# Mutating a minibinder against a MarR-type protein

The target is an HTH marR-type domain-containing protein from Pseudomonadota.

Target sequence: MKAADAELKDEDYAALAEFRFALRQFQAFSDDRATQMGLTPQQHQALLTLRAAPPEDATVGFVAKRLLLKPHSATGLVDRLEKLGMVTRYSTEADRRRAQLQLTPRALELLANLSAAHRDEIQRLRPLLDQLFTRFS

Starting binder: SKESKEEKEMKKELRKIIKKLLKKIRDYIKDNGLSESQNLILDEVEEFSEDDSLTPFQLEFIIDLAKFMYEILIERNQ

The predicted pose of the binder on its target:
Amino acid sequence: MKAADAELKDEDYAALAEFRFALRQFQAFSDDRATQMGLTPQQHQALLTLRAAPPEDATVGFVAKRLLLKPHSATGLVDRLEKLGMVTRYSTEADRRRAQLQLTPRALELLANLSAAHRDEIQRLRPLLDQLFTRFS
Amino acid sequence: SKESKEEKEMKKELRKIIKKLLKKIRDYIKDNGLSESQNLILDEVEEFSEDDSLTPFQLEFIIDLAKFMYEILIERNQ
């Protein structure tokens, strides 16, 4: 019955509303976590960028390039992260003029906690997603 | 609310990724003869992704959610 596939019942609207509500609950939870950690979205993205980078690439220039920042903006961002205890600068003897960046244990723990919460929320949605795909099958 | 120009550009790129991924899922629905009603679920995700209050981290959650939804659809229809 082709026409019945397009026709929504009260239960169908309720299921979509439940899904919309679940997405907003994730946003509220995520906002609370970000507030507790005191990081801006840009600071968070910089840490993720550095975590994924090969050590030899982990420089202020790399952060600037990946985040589409002007050089002085990237320097300020990294300065703030260093002051927060999230990043350290170090130089090898061969390249003293170009500091490399290392995530601190505190930054690694923070990123792991956010990633775990992220994965937990996605997994919690599995039963609802199965329900939705069945309902709209 | 001091979102930089660079942050806006990053969000724009993340939203492009979301739209491409959702299109891939819509194409899968069509190509495999699945109910077009399932696009209503994807419409909710797409509408949520357009909210200006979302952070880049939250947009990455949407990317991962869309990938997870795609995996579920494939599992259910293979």

All structures and binding outcomes here are computed, not measured.

## Aromatic contacts on helices 2 and 3

The first mutant combines E6Q, F48E, D64I and F68W. In the starting binder, our initial reference, these positions respectively touch target Leu68 and Leu69, lie against Leu23 and Arg24, hydrogen-bond to His118, and cover Ile122, Gln123, Arg126 and Leu129. Once these mutations are made, the predicted interaction is severely undermined. Glu48 pairs with target Arg24, but Gln6 and Ile64 lose contact, and Trp68 keeps only Ile122 and Arg126. The losses probably outweigh the new salt bridge.

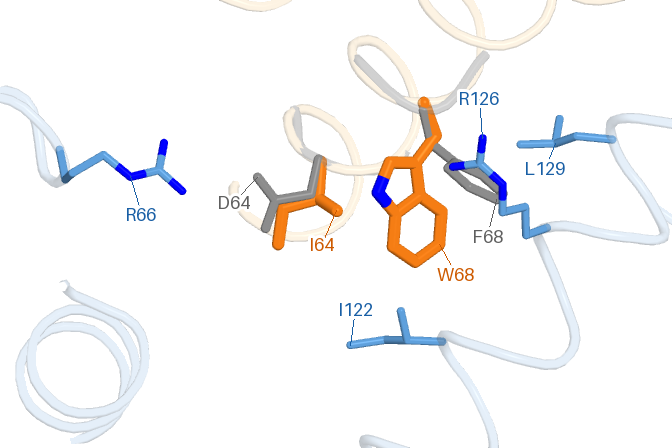
F68W and D64I near target Ile122, Arg126 and Leu129, with the old binder overlaid on the new pose (old side chains gray, new orange, target blue). These views use one predicted model apiece and draw its polar contacts as dashes; the text counts only contacts that most of the models share.

Next come S35E, I41M, F68H and I72V. Binder Ser35 hydrogen-bonds to the backbone of target Phe136, Ile41 sits among target Phe19, Leu132, Phe133 and Phe136, and binder Phe68 and Ile72 share target Leu129. Under these mutations, the modelled interface weakens. Met41 reaches target Leu129, but His68 and Val72 withdraw from it, and Glu35 loses the hydrogen bond. Reduced hydrophobic cover on binder helix 3 may contribute.

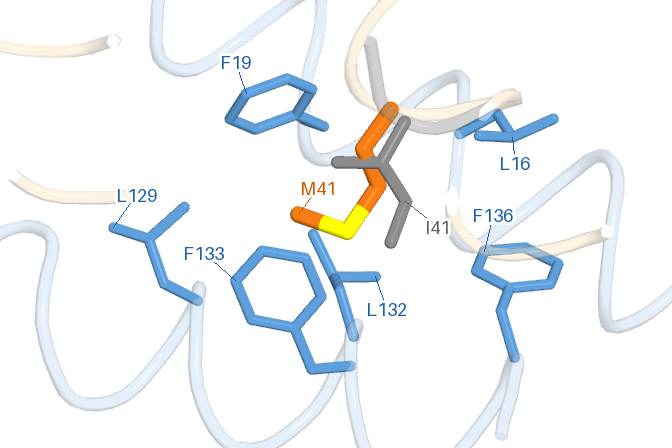
I41M among target Phe19, Leu129, Leu132, Phe133 and Phe136.

F48W and D51N alter the binder's grip on target Arg24, which Phe48 touches and Asp51 pairs with. This mutant is predicted to bind far more weakly than the reference. No reliable pose emerges, so crowding by the indole and loss of the negative charge remain conjectures.

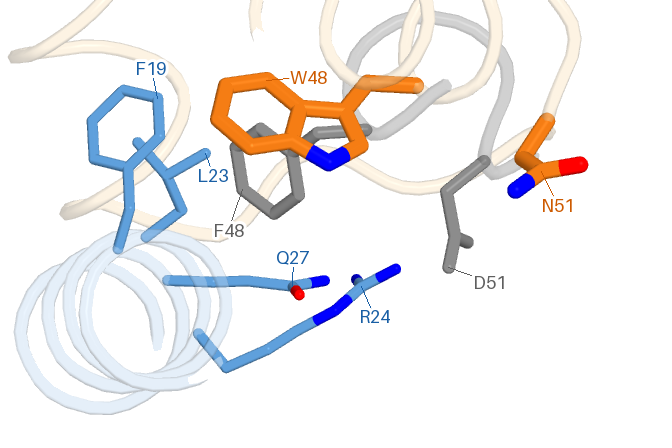
F48W and D51N laid onto the reference pose near target Leu23 and Arg24.

## The edges and the start of helix 3

S37R and T55N change binder residues touching target Phe136 and Pro41, respectively. Once they are made, predicted binding is roughly preserved. Both contacts survive, and Arg37 adds a salt bridge to target Asp12 and a hydrogen bond to the Arg135 backbone. Losses at binder Phe57 and Gln58 may offset this.

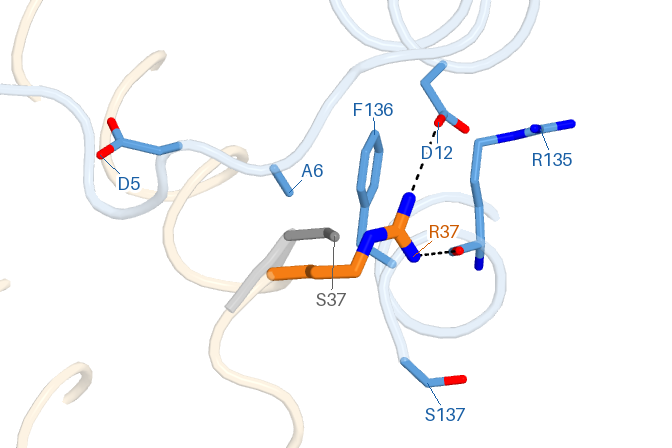
S37R beside target Asp12, Arg135 and Phe136.

Consider E6K, P56L, F57M and L65H. Binder Glu6 touches target Leu68 and Leu69; Pro56 meets target Pro41 and Gln45; Phe57 meets target His44 and His118; and Leu65 grazes a hydrophobic patch including target Leu125. Under these mutations, the computed interface becomes much weaker. Without a dependable pose the cause is uncertain, though polar His65 may suit its surroundings poorly.

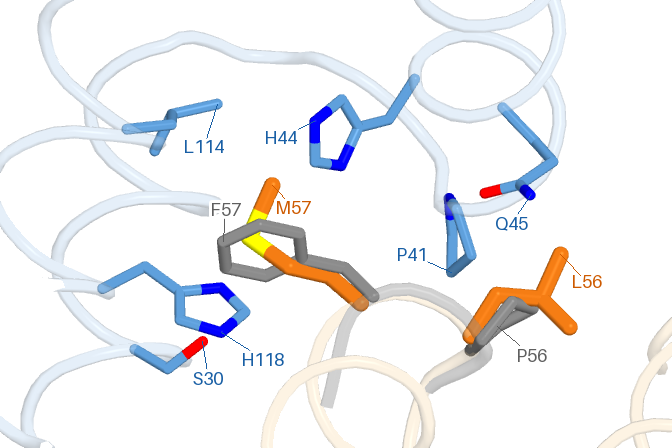
F57M and P56L laid onto the reference pose near target Pro41, His44, Gln45 and His118.

Another mutant carries E6D, M10S, F57L and F61Y. Binder Glu6 and Met10 lie along target Leu67 to Leu69, while Phe57 and Phe61 flank target His118, the latter also touching Phe26 and Ile122. It is predicted to bind about as strongly as the reference. Ser10 hardly reaches the target, Leu57 keeps only target His44, and Tyr61 trades Ile122 for Ser30. These positions appear fairly tolerant.

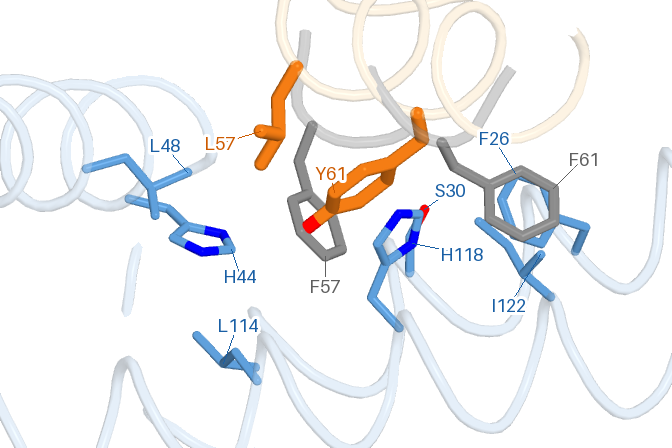
F61Y and F57L near target Phe26, Ser30, His44 and His118.

F48M and E60V replace the ring against target Leu23 and Arg24 and the carboxylate bonded to target Gln45. Once both are made, the predicted interaction is undermined. Met48 keeps the ring's partners and adds target Gln27, but Val60 cannot hydrogen-bond through its side chain. Binder Ser53 and Gln58 also lose hydrogen bonds, so polar losses may matter here.

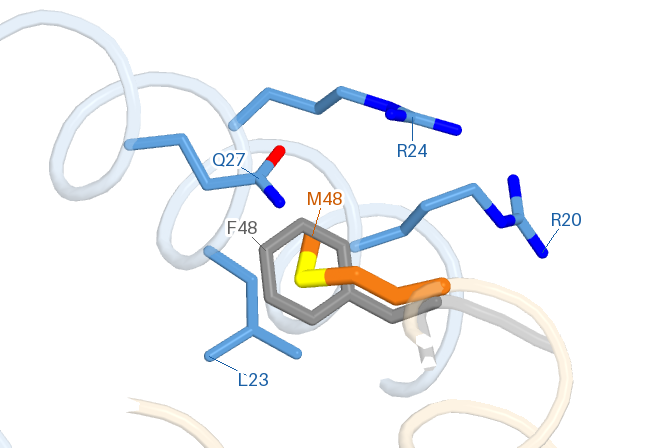
F48M beside target Leu23, Arg24 and Gln27.

## The target's C-terminal helix and central face

V45F and R76I affect binder Val45, on target Phe19, and Arg76, which pairs with target Asp130 and contacts Phe133 and Thr134. Under these mutations, the modelled interface is about as strong as before. Ile76 gives up the polar bonds, while Phe45 extends to target Leu23. Either the extra packing compensates or the salt bridge contributes little.

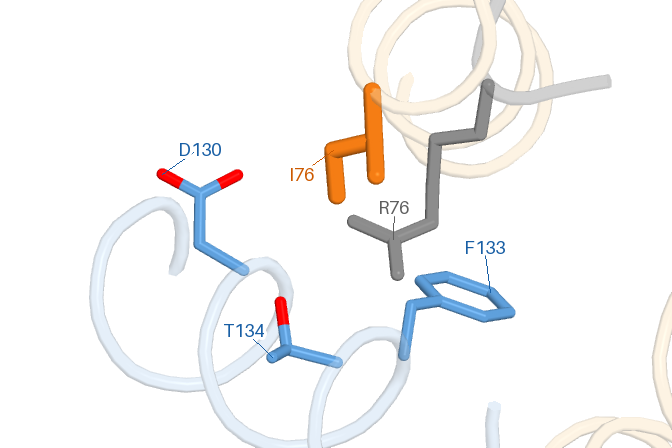
R76I near target Asp130, Phe133 and Thr134.

Now take Q38S, L54F, F61E and R76Q. The original residues contact, in order, target Phe133 and Phe136; Gln27; Phe26, His118 and Ile122; and Asp130, Phe133 and Thr134. Predicted binding is about level with the reference. Ser38 and Gln76 make backbone hydrogen bonds, and Phe54 stays on target Gln27. Glu61 still touches target Phe26 and His118 and bonds to Ser30, suggesting that a ring is dispensable here.

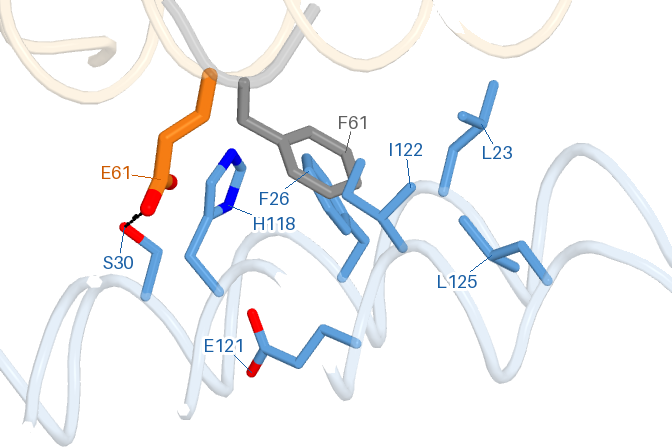
F61E near target Phe26, Ser30 and His118.

M10V, S37F, F61L and F68L change residues touching target Gln45 and Leu67, Phe136, Phe26, and the stretch from Ile122 to Leu129, respectively. Once they are made, the predicted interaction is greatly undermined. Val10 keeps target Leu67 and Phe37 finds new partners, but Leu61 and Leu68 both lose target Ileu122's site, and Leu68 retains only Leu129. Every mutant replacing binder Phe68 fares worse, which implicates that ring, although it never changes alone.

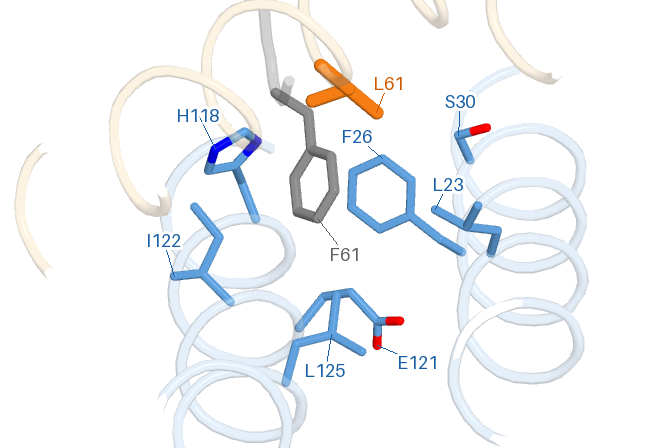
F61L near target Phe26, His118 and Ile122.

Q38M and F57E remove a hydrogen bond to the target Phe133 backbone and the ring between target His44 and His118. Under this pair, the computed interface is neither clearly stronger nor weaker. Met38 rests on target Phe133 and Ser137, and Glu57 hydrogen-bonds to His44, plausibly replacing what is lost.

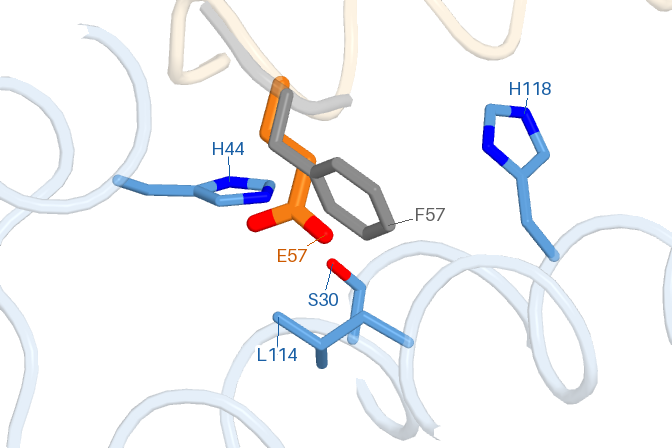
F57E near target His44 and His118.

The following mutant joins S37R, T55N, F57M and F61E, at positions touching target Phe136, Pro41, His44 and Phe26, among others. It is predicted to bind more strongly and becomes the reference, carrying all four mutations forward. Arg37 again pairs with target Asp12, Glu61 bonds to Ser30, and flexible Met57 fits among Pro41, His44, Gln45 and Leu48. Each mutation has appeared in a mutant that brings no gain, so the benefit probably depends on the combination.

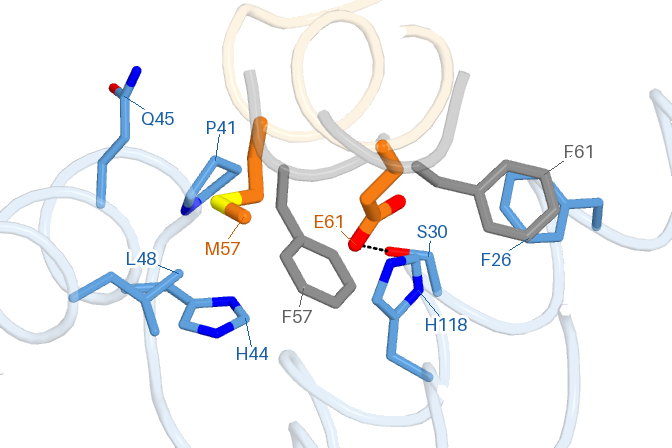
F57M and F61E near target Phe26, Ser30, Pro41, His44, Gln45 and Leu48.

## The His44 pocket and peripheral charges

M57A and R76E alter the methionine in that pocket and the arginine paired with target Asp130. Once they are made, the predicted interaction weakens. Ala57 only brushes target Gln45, and Glu76 pairs with target Arg126 but sits close to the like charge of Asp130. Lost packing and repulsion could both contribute.

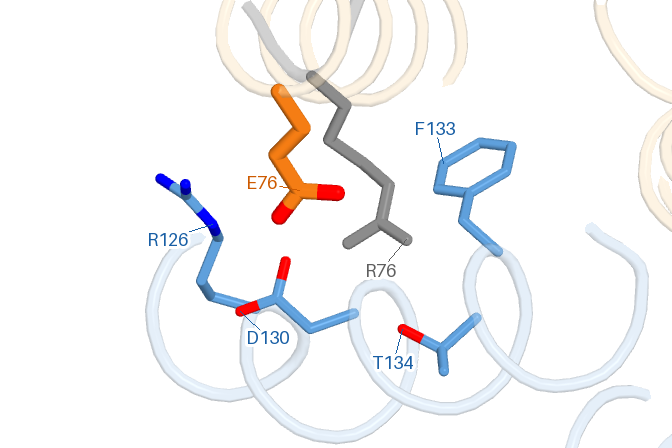
R76E near target Arg126 and Asp130.

E6D, L14F, R37K and E61I change residues that respectively touch target Leu69, graze Gln45, pair with Asp12 and bond to Ser30. Under these mutations, the modelled interface becomes weaker. Asp6 and Phe14 make little contact, Lys37 keeps only target Phe136, and Ile61 exchanges the hydrogen bond for packing on target Ile122. Lysine's single amino group may be unable to bridge partners as arginine's guanidinium does.

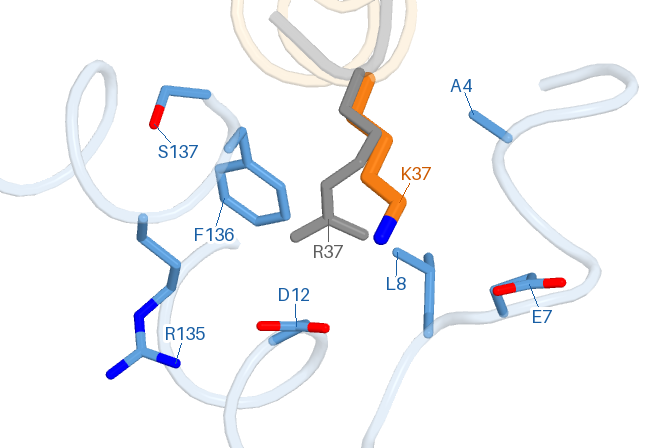
R37K near target Asp12, Arg135 and Phe136.

S35K, E44S, E61P and R76H replace residues making polar bonds to target Phe136, Arg20, Ser30 and Asp130, respectively. This mutant is predicted to bind more weakly than the reference. His76 still hydrogen-bonds to target Asp130, but the other bonds disappear. Proline at binder position 61 may also strain helix 3.

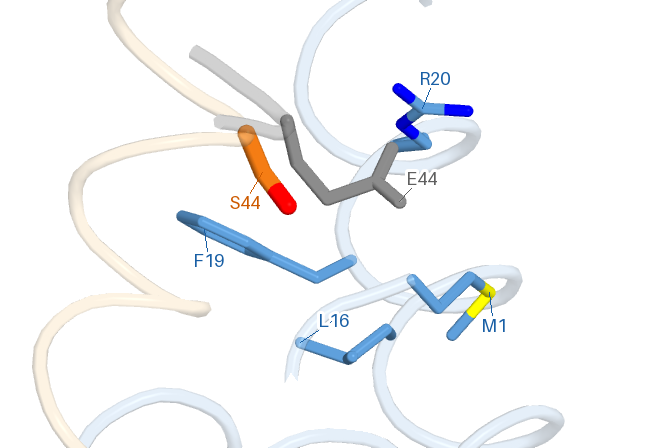
E44S near target Phe19 and Arg20.

E9A and E36P concern binder Glu9, which skims target Leu68, and Glu36, which has no persistent contact. Once they are made, the predicted interaction is strengthened, and both are kept. Ala9 skims the same leucine and Pro36 just reaches target Met1, so contacts do not explain the gain. Alanine favors helices and proline suits a helix's first turn, which may steady the binder.

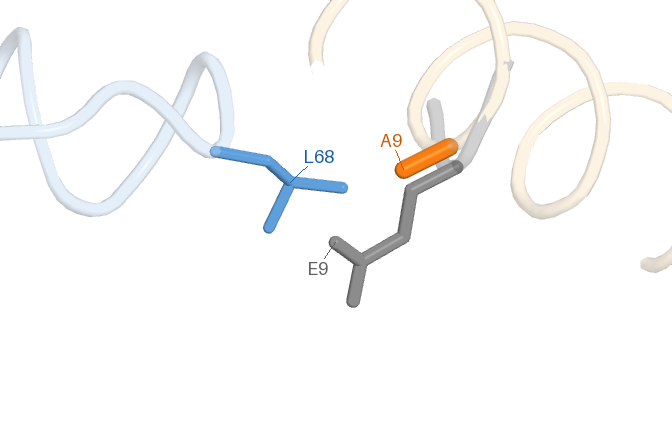
E9A beside target Leu68.

## The interface as a whole

The best design carries E9A, E36P, S37R, T55N, F57M and F61E. It has a confidently modelled interface and is predicted to bind far more strongly than the starting binder.

Final binder: SKESKEEKAMKKELRKIIKKLLKKIRDYIKDNGLSPRQNLILDEVEEFSEDDSLNPMQLEEIIDLAKFMYEILIERNQ

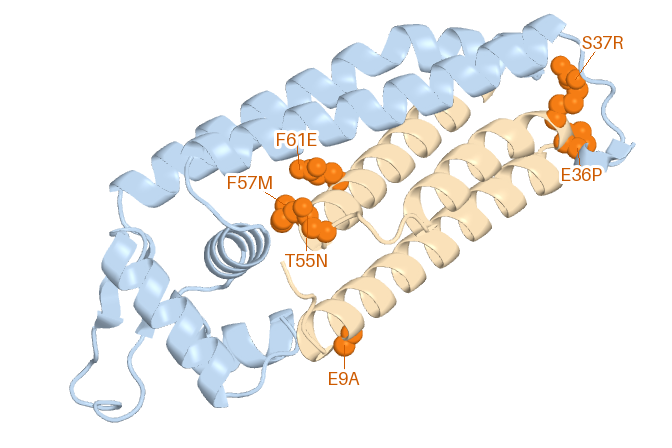
The final complex, with the target pale blue, the binder pale orange and mutated side chains as orange spheres.

The predictions favor a hydrophobic core: binder Leu40, Ile41, Val45, Met69, Ile72 and Leu73 against the surface formed by target Leu16, Phe19, Leu129, Phe133 and Phe136. They favor keeping binder Phe48 on target Leu23 and Arg24, and Phe68 between target Ile122 and Leu129.

Around this core, they favor binder Arg37 for target Asp12, Met57 for the His44 pocket together with Glu61 for Ser30, and Ala9 with Pro36 at the margins. Binder Ser35 and the acidic residues at 44, 51, 60 and 64 are worth keeping for their polar bonds, while position 38 appears tolerant.

The predictions discourage replacing binder Phe48 or Phe68, shrinking position 57 to alanine, putting an acid near target Asp130, and placing proline within helix 3. Because these mutations come in groups, each individual preference remains an inference.